The target was a NIF system FeS cluster assembly NifU C-terminal domain-containing protein from the Parcubacteria group: MQKNKSTNKNIIDQIKKEIDKLRPFIQEDGGDVEFVSFDKKTGTVEVELMGHCVGCPLSTITLKQGLEKNLQQAVPEVKEVIAI

The starting binder was a 126-residue nanobody (VHH): EVQLLESGGGLVQPGGSLRLSCAASGFTSRRDLDSWVRQAPGKGPEWVSGIVDSIGLIYYADSVQGRFTISRDNSKNTLYLQMNSLRAEDTAVYYCARAEFSFLKTPEESLAYGSRGQGTLVTVSS

Predicted complex (target, then binder):
Amino acid sequence: MQKNKSTNKNIIDQIKKEIDKLRPFIQEDGGDVEFVSFDKKTGTVEVELMGHCVGCPLSTITLKQGLEKNLQQAVPEVKEVIAI
Amino acid sequence: EVQLLESGGGLVQPGGSLRLSCAASGFTSRRDLDSWVRQAPGKGPEWVSGIVDSIGLIYYADSVQGRFTISRDNSKNTLYLQMNSLRAEDTAVYYCARAEFSFLKTPEESLAYGSRGQGTLVTVSS
Repeated sequence: MQKNKSTNKNIIDQIKKEIDKLRPFIQEDGGDVEFVSFDKKTGTVEVELMGHCVGCPLSTITLKQGLEKNLQQAVPEVKEVIAI
Repeated sequence: EVQLLESGGGLVQPGGSLRLSCAASGFTSRRDLDSWVRQAPGKGPEWVSGIVDSIGLIYYADSVQGRFTISRDNSKNTLYLQMNSLRAEDTAVYYCARAEFSFLKTPEESLAYGSRGQGTLVTVSS
């Protein structure tokens, strides 16, 4: 039986790592993204979009899909990414 | 200047499989979006799948999700499309395409300014 387990923190660290891999490409487009929260019960990651990504309809489609698919492949607990 | 050459098309029965290849020549970029686009007889072009290999992003159209797999062999500068569980509606000329990727555009919008090959015909017929 494991005495000390911090599963949610490990998941969040992995999520942040995967987002950081994408940030240089997002920044080259004039935007940025920041991790806000992860709800383990729903599998929902919240992110904040910044710069040219804010208010652009296409950033919701391409960026959300890219973040979701990238995160889901690396972090199976992630089910959805939403922007706030 | 990039040149793209598709191969691997042919006649296949419904439920069958095919693997398409696209040989690329010329320089590559970290921002390359490599895609497959298909055009069925009498229809407009339909984007099928894309990959931005440098950052591991893969996209599929809903119509092919779960049946097709895009991949790339960087040592050969070659793009692949593994097509499984083929249906009659998959009948089309398949083009390989390359454009500059942007998070601010759809794959279709990016490819409007890109390059594409001459295509390879896939016929799915019972």

The site combined a hydrophobic patch (target L22, F25, I26 and L63), an acidic edge (target E28 and D29), a loop (target P57 to S59) and a helical stretch (target I61 to Q73). The nanobody's CDR1 faced target F25 and the acidic edge, CDR2 lay between the patch and the helical stretch, and CDR3 spanned target D29 and T62.

Numbering runs sequentially along each chain and follows no antibody scheme. All structures and changes in binding were computed, not measured.

## Mutant 1: R30E

In CDR1, R30 rested against target F25 and formed a salt bridge with target E28. Due to R30E, the predicted interaction was undermined, so the starting design remained the reference. The mutant could not be placed reliably on the target. A likely reason was repulsion between the new carboxylate and the target's acidic edge.

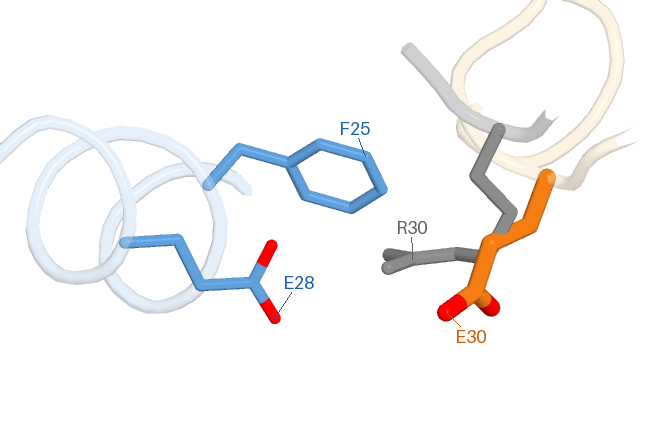
R30E is shown beside target F25 and E28, with the old side chain in gray, the new one in orange and target residues in blue. These views use one predicted model apiece and draw its polar contacts as dashes; the text goes by what most predictions agree on, which may be fewer bonds.

## Mutant 2: I55L, G56N, S102T, L104T

In CDR2, I55 packed against target L22 and F25, and G56 grazed target N70 and Q73. In CDR3, S102 brushed target D29 and T62, while L104 lay against target D29, H52 and C53. When binding was assessed, this mutant was predicted to bind more strongly than the reference, and all four mutations were carried forward.

L55 kept target F25, the N56 backbone hydrogen-bonded to target N70, and T102 hydrogen-bonded to target D29. T104 only skimmed that aspartate and the nearby loop. Packing against target T62 was gained by binder Y59 and lost by F103. Polar neighbours plausibly suited target D29 better, though this mutant isolated no single mutation.

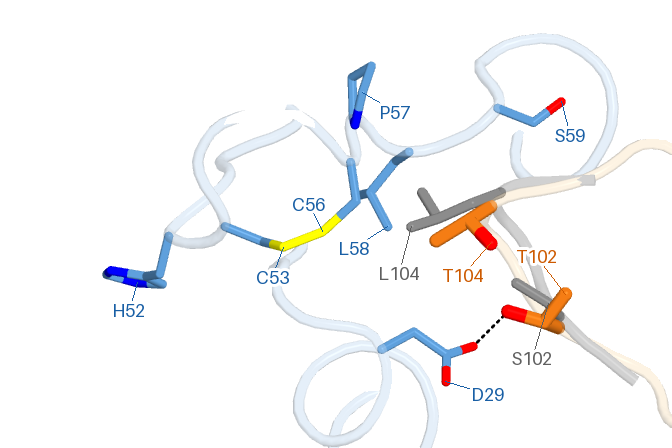
L104T and S102T are shown with target D29, H52, C53 and C56 to S59.

## Mutant 3: T106K

T106 in CDR3 made only glancing contact with target S59 and T62. For T106K, the model expected binding to rise, and this became the reference. The lysine also brushed target I61, and the binder's L55 backbone gained a hydrogen bond to target N70. Longer reach may have helped, but such light contacts did not fully explain the gain.

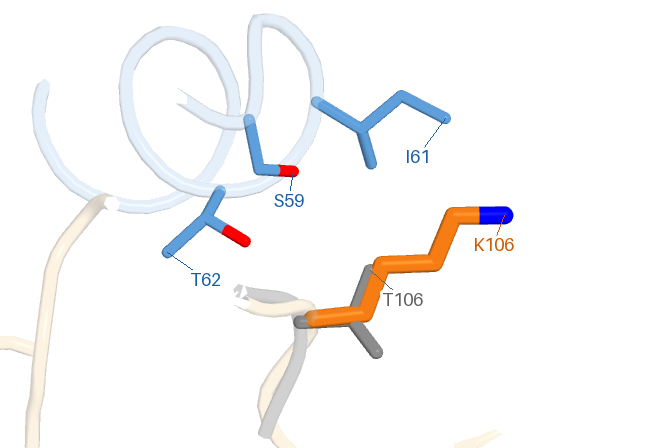
T106K is shown with target S59, I61 and T62.

## Mutant 4: R31Y, L57E, Y59V, K105G

R31 in CDR1 formed salt bridges with target E28 and D29 and a hydrogen bond to the target F25 backbone. In CDR2, L57 touched target L22 and G66, and Y59 covered target T62, Q65 and G66. Both Y59 and the backbone of CDR3's K105 hydrogen-bonded with target T62.

Compared with the reference, this set was predicted to reduce affinity greatly, and it was dropped. No dependable pose emerged. Removing the charge pairing and the ring at 59, while putting an acid beside a hydrophobic surface, could all have contributed.

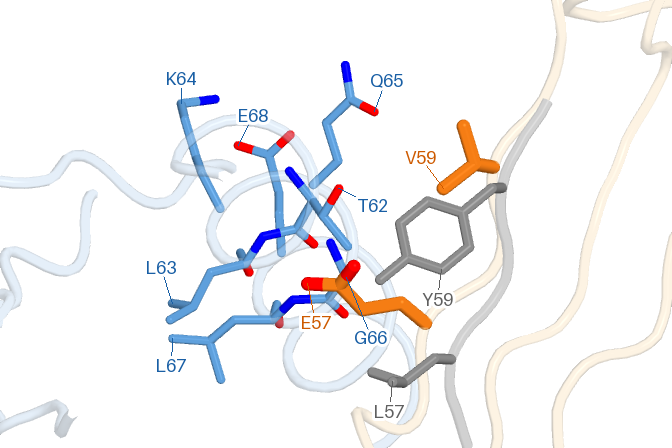
Y59V and L57E are laid onto the earlier design's pose beside target T62 to E68.

## Mutant 5: L55I, F101D, T104V, K105R

Binder L55 contacted target F25 and N70. In CDR3, F101 leaned on target T62, the K105 backbone bonded to it, and T104 skimmed target D29 and the loop. Incorporating these mutations was expected to reduce affinity sharply, so the reference stood. With no trustworthy pose the cause stayed open, although replacing an aromatic ring with aspartate near an acidic site was a reasonable suspect.

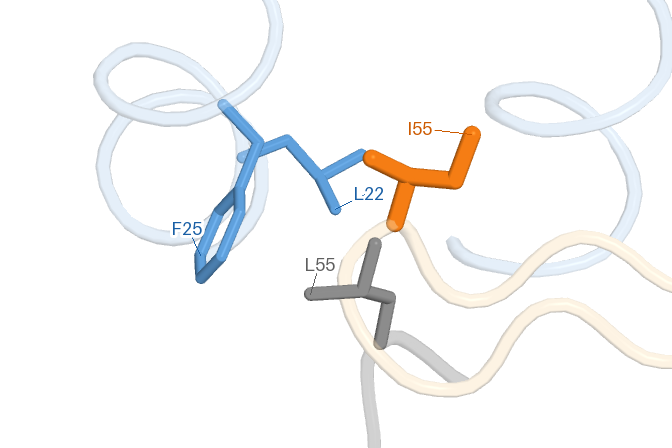
L55I is laid onto the earlier design's pose beside target L22 and F25.

## Mutant 6: S110Q

S110 in CDR3 had no steady contact with the target. S110Q seemed to leave predicted affinity intact, and the reference was unchanged. The glutamine just reached target T62, and binder K106 settled against target I61. Position 110 probably lay too far out for these additions to matter.

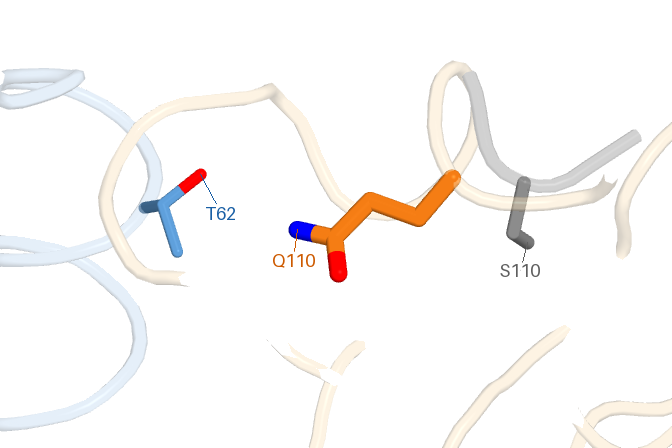
S110Q is shown with target T62.

## Mutant 7: R30K, R31S, L55F, F101Y

Binder R30 and L55 both rested on target F25, with the L55 backbone also bonded to target N70. R31 paired with the acidic edge, and F101 touched target T62. Due to these mutations, the modelled interaction was severely undermined, and none was kept. The binding geometry was uncertain. Serine could not have reproduced the R31 salt bridges, and the bulkier residues at 55 and 101 may have added crowding.

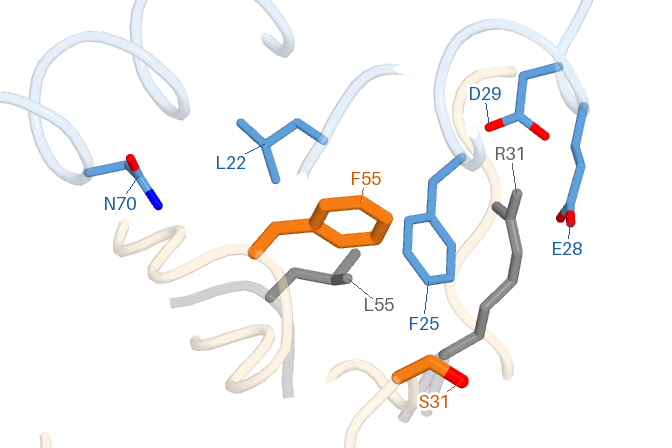
L55F and R31S are laid onto the earlier design's pose near target L22, F25, E28, D29 and N70.

## Mutant 8: N56L, T104S, K106Q, P107Y

N56 in CDR2 hydrogen-bonded to target N70 and Q73. The CDR3 contacts were light: T104 with target D29 and the loop, K106 with target S59, I61 and T62, and P107 with target T62. On assessment, the mutant was predicted to bind far less strongly than the reference and was set aside. No reliable structure explained this, though losing the proline might have changed the shape of CDR3.

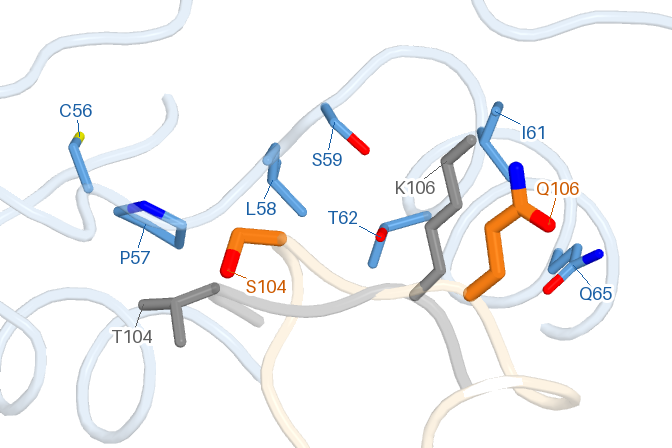
T104S and K106Q are shown with target C56 to S59, I61, T62 and Q65.

## Mutant 9: T104M

T104 in CDR3 sat lightly against target D29, P57, L58 and S59. For T104M, the model expected binding to fall steeply, so threonine stayed. Methionine pressed against target D29, and binder L55 gained contact with target L22. The added packing evidently did not pay, perhaps because a long nonpolar side chain shielded the carboxylate from water without offering it a hydrogen bond.

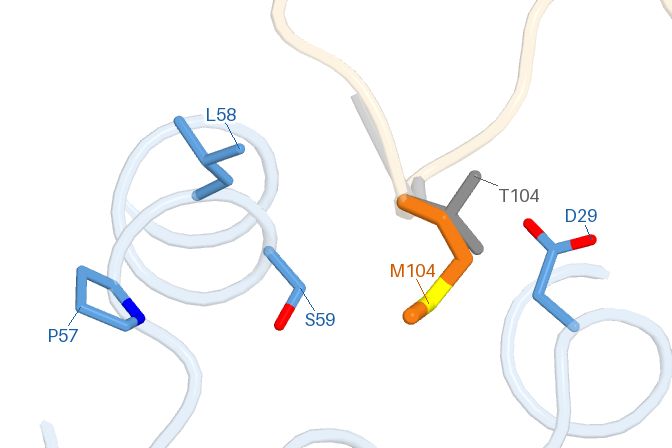
T104M is shown with target D29, P57, L58 and S59.

## Mutant 10: L57V, Y59L, T102I, F103I

Binder L57 touched target L22 and G66, Y59 lay along the helical stretch, and T102 hydrogen-bonded to target D29. F103 nestled among target F25, I26, D29 and L63, with backbone hydrogen bonds to target D29 and S59.

Relative to the reference, the combination was predicted to reduce affinity greatly and was discarded. The model found no convincing placement. The aliphatic replacements probably filled the space of the rings poorly, and they lacked the hydroxyls of Y59 and T102.

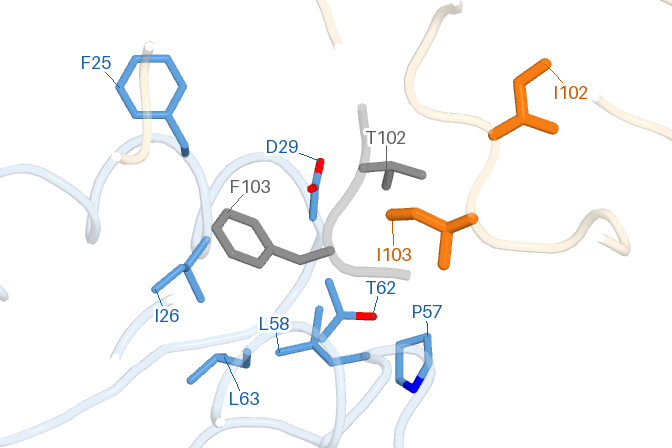
F103I and T102I are laid onto the earlier design's pose near target F25, I26, D29, T62 and L63.

## Mutant 11: R30Y, L55I, Y113S, G114A

Binder R30 and L55 lay against target F25, and L55 also bonded to target N70. Y113 and G114 in CDR3 made no lasting target contact. Incorporating these mutations cut computed affinity heavily, and the reference stayed. The pose was unresolved, so altered packing around target F25 could not be told apart from an indirect effect on the base of CDR3.

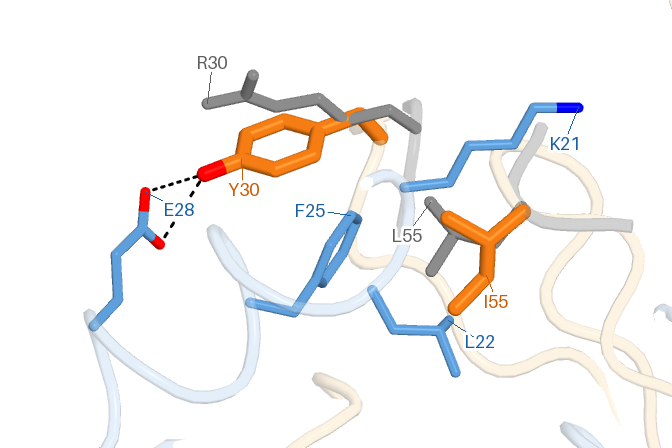
L55I and R30Y are shown with target K21, L22, F25 and E28.

## Mutant 12: R30D, L55I, T104L, K106P

Binder R30 and L55 shared target F25, while T104 and K106 grazed the region around target S59. Together the mutations seemed to diminish predicted affinity greatly, and they were not carried forward.

D30 scarcely reached target F25, whereas I55 kept target F25 and N70 and added L22. L104 pressed on target D29, and P106 on target L58. Binder R31 gained packing with target F25 and E28, but Y59, F101 and F103 lost theirs with target Q65, T62 and D29, respectively. An acid near the acidic edge, a leucine over the aspartate and a proline constraining CDR3 were all plausible costs.

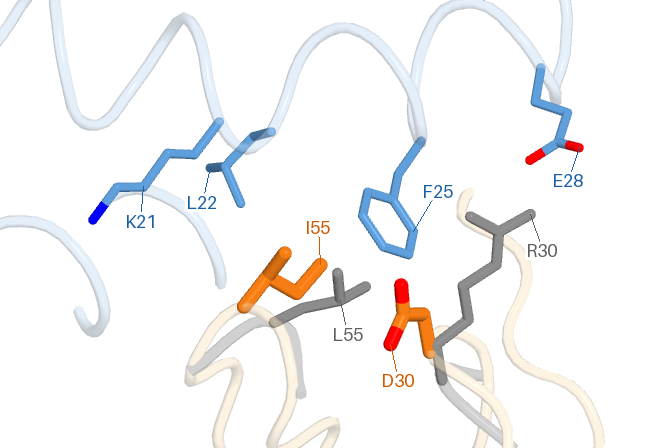
L55I and R30D are shown with target K21, L22, F25 and E28.

## Mutant 13: T104L

This mutation restored the starting leucine where binder T104 had skimmed target D29 and the loop. Due to T104L, the predicted interaction was weakened, and threonine was retained. Leucine packed against target D29 and L58. As with methionine, a larger hydrophobic group appeared unwelcome beside the carboxylate, which suggested that L104T had contributed to the gain in mutant 2.

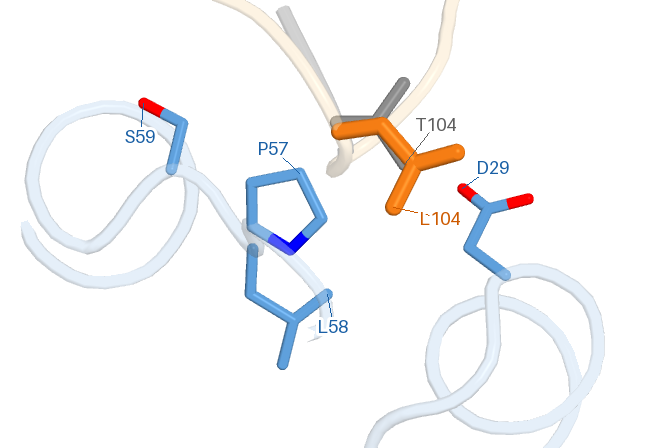
T104L is shown with target D29, P57, L58 and S59.

## Mutant 14: R31V, L55V, Y59Q, K105Y

Binder R31 paired with target E28 and D29, L55 contacted target F25 and N70, and Y59 and K105 hydrogen-bonded with target T62. When assessed, this mutant was expected to bind much less strongly than the reference, which stayed in place. Its position on the target was unclear. Losing the R31 salt bridges was again a candidate cause, but that residue was never mutated alone.

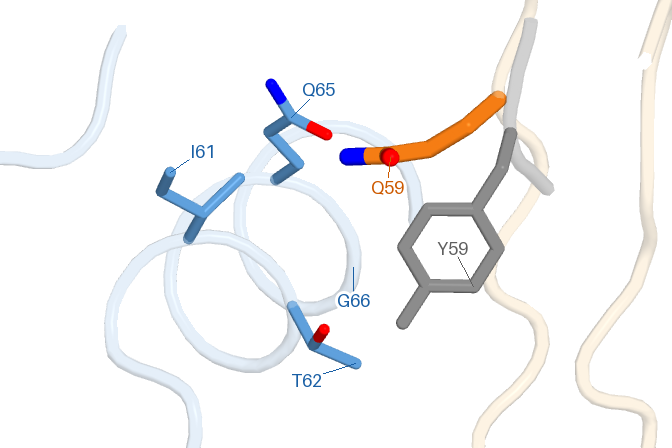
Y59Q is laid onto the earlier design's pose beside target I61, T62, Q65 and G66.

## Mutant 15: K106Q

K106 in CDR3 brushed target S59, I61 and T62. For K106Q, the model expected binding to hold, and the reference kept its lysine. Glutamine packed against target I61. Since a neutral residue did about as well, the earlier advantage over threonine probably owed more to length or shape than to charge.

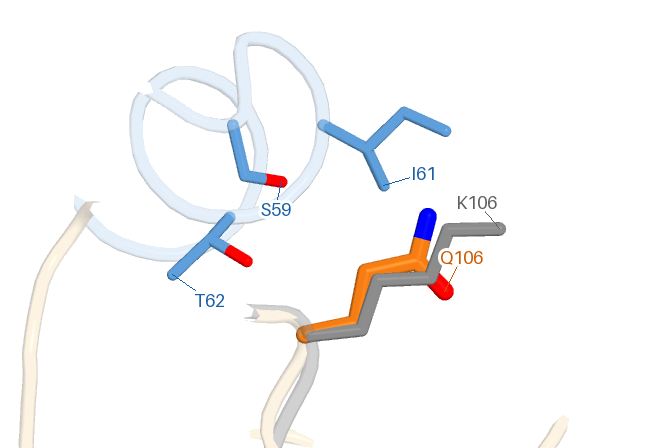
K106Q is shown with target S59, I61 and T62.

## Mutant 16: R30V, D53S, I58L, S110Q

Binder R30 rested on target F25, its original salt bridge already absent from the reference. In CDR2, I58 grazed target K69 and Q73, while D53, like CDR3's S110, had no steady contact. Compared with the reference, this set was predicted to enhance affinity, and it became the new reference.

V30 kept target F25, binder L58 packed against target K69 and Q73, and framework Y60 gained contact with target K69. S53 and Q110 made no steady contact. Broader packing along the target helix was a plausible explanation, but only S110Q had been tried alone, with little predicted effect.

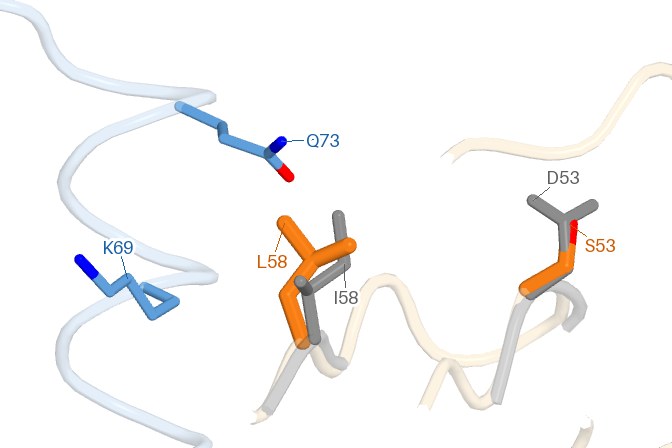
I58L and D53S are shown with target K69 and Q73.

## Mutant 17: N56S

The backbone of N56 in CDR2 hydrogen-bonded to target N70. Incorporating N56S was not expected to alter affinity appreciably, so asparagine stayed. The serine backbone bonded to target Q73 instead, and binder T104 gained packing with target P57. A position interacting through its backbone could presumably accept either small polar side chain.

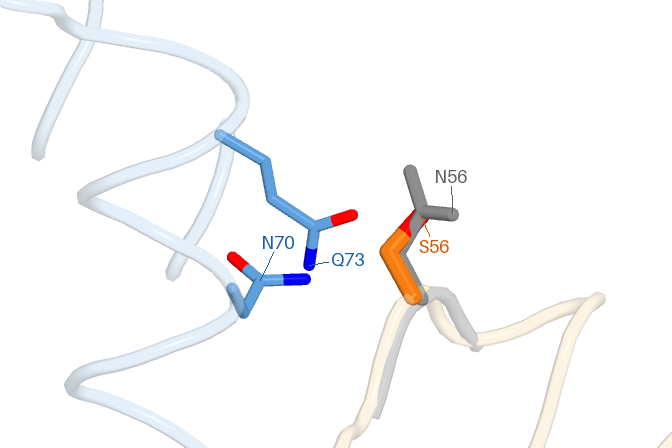
N56S is shown with target N70 and Q73.

## The resulting design and the target's preferences

The best design was mutant 16, predicted to bind far more strongly than the start, with a confidently modelled interface. It carried R30V, D53S, I55L, G56N, I58L, S102T, L104T, T106K and S110Q.

Its sequence was: EVQLLESGGGLVQPGGSLRLSCAASGFTSVRDLDSWVRQAPGKGPEWVSGIVSSLNLLYYADSVQGRFTISRDNSKNTLYLQMNSLRAEDTAVYYCARAEFTFTKKPEEQLAYGSRGQGTLVTVSS

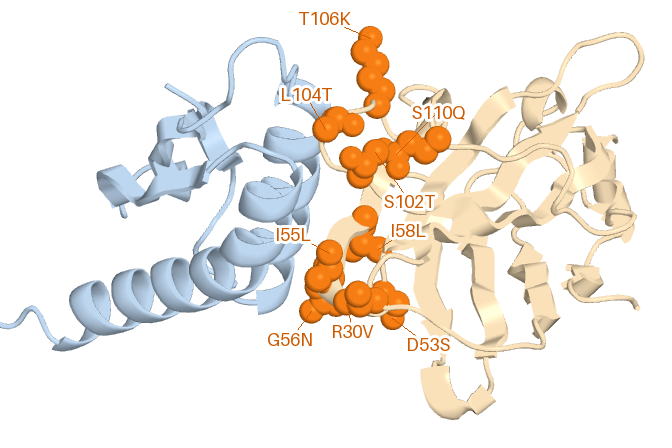
The whole final complex is shown with the target in pale blue, the binder in pale orange and side chains that differ from the start as orange spheres.

The predictions favored hydrophobic cover for the patch around target F25, supplied by binder V30, L55, L57 and the ring of F103. Along the target's helical stretch, they favored aromatic Y59 and F101 and the K105 backbone hydrogen bond near target T62, with binder L58 and Y60 extending the packing to target K69. At the acidic edge, they favored a positive R31, a hydrogen-bonding T102 and a small polar T104. Binder position 106 suited a long polar residue, lysine or glutamine, while 56 and 110 each tolerated a polar swap.

The clearest things to avoid were glutamate at binder position 30 and large hydrophobic residues at 104. Every mutant that replaced R31, L57, Y59, F101, F103, K105 or P107 also fared far worse, though always alongside other mutations, so their individual importance remained an inference. Overall, the predictions favored preserving that core and giving target D29 charged or hydrogen-bonding partners instead of extra nonpolar bulk.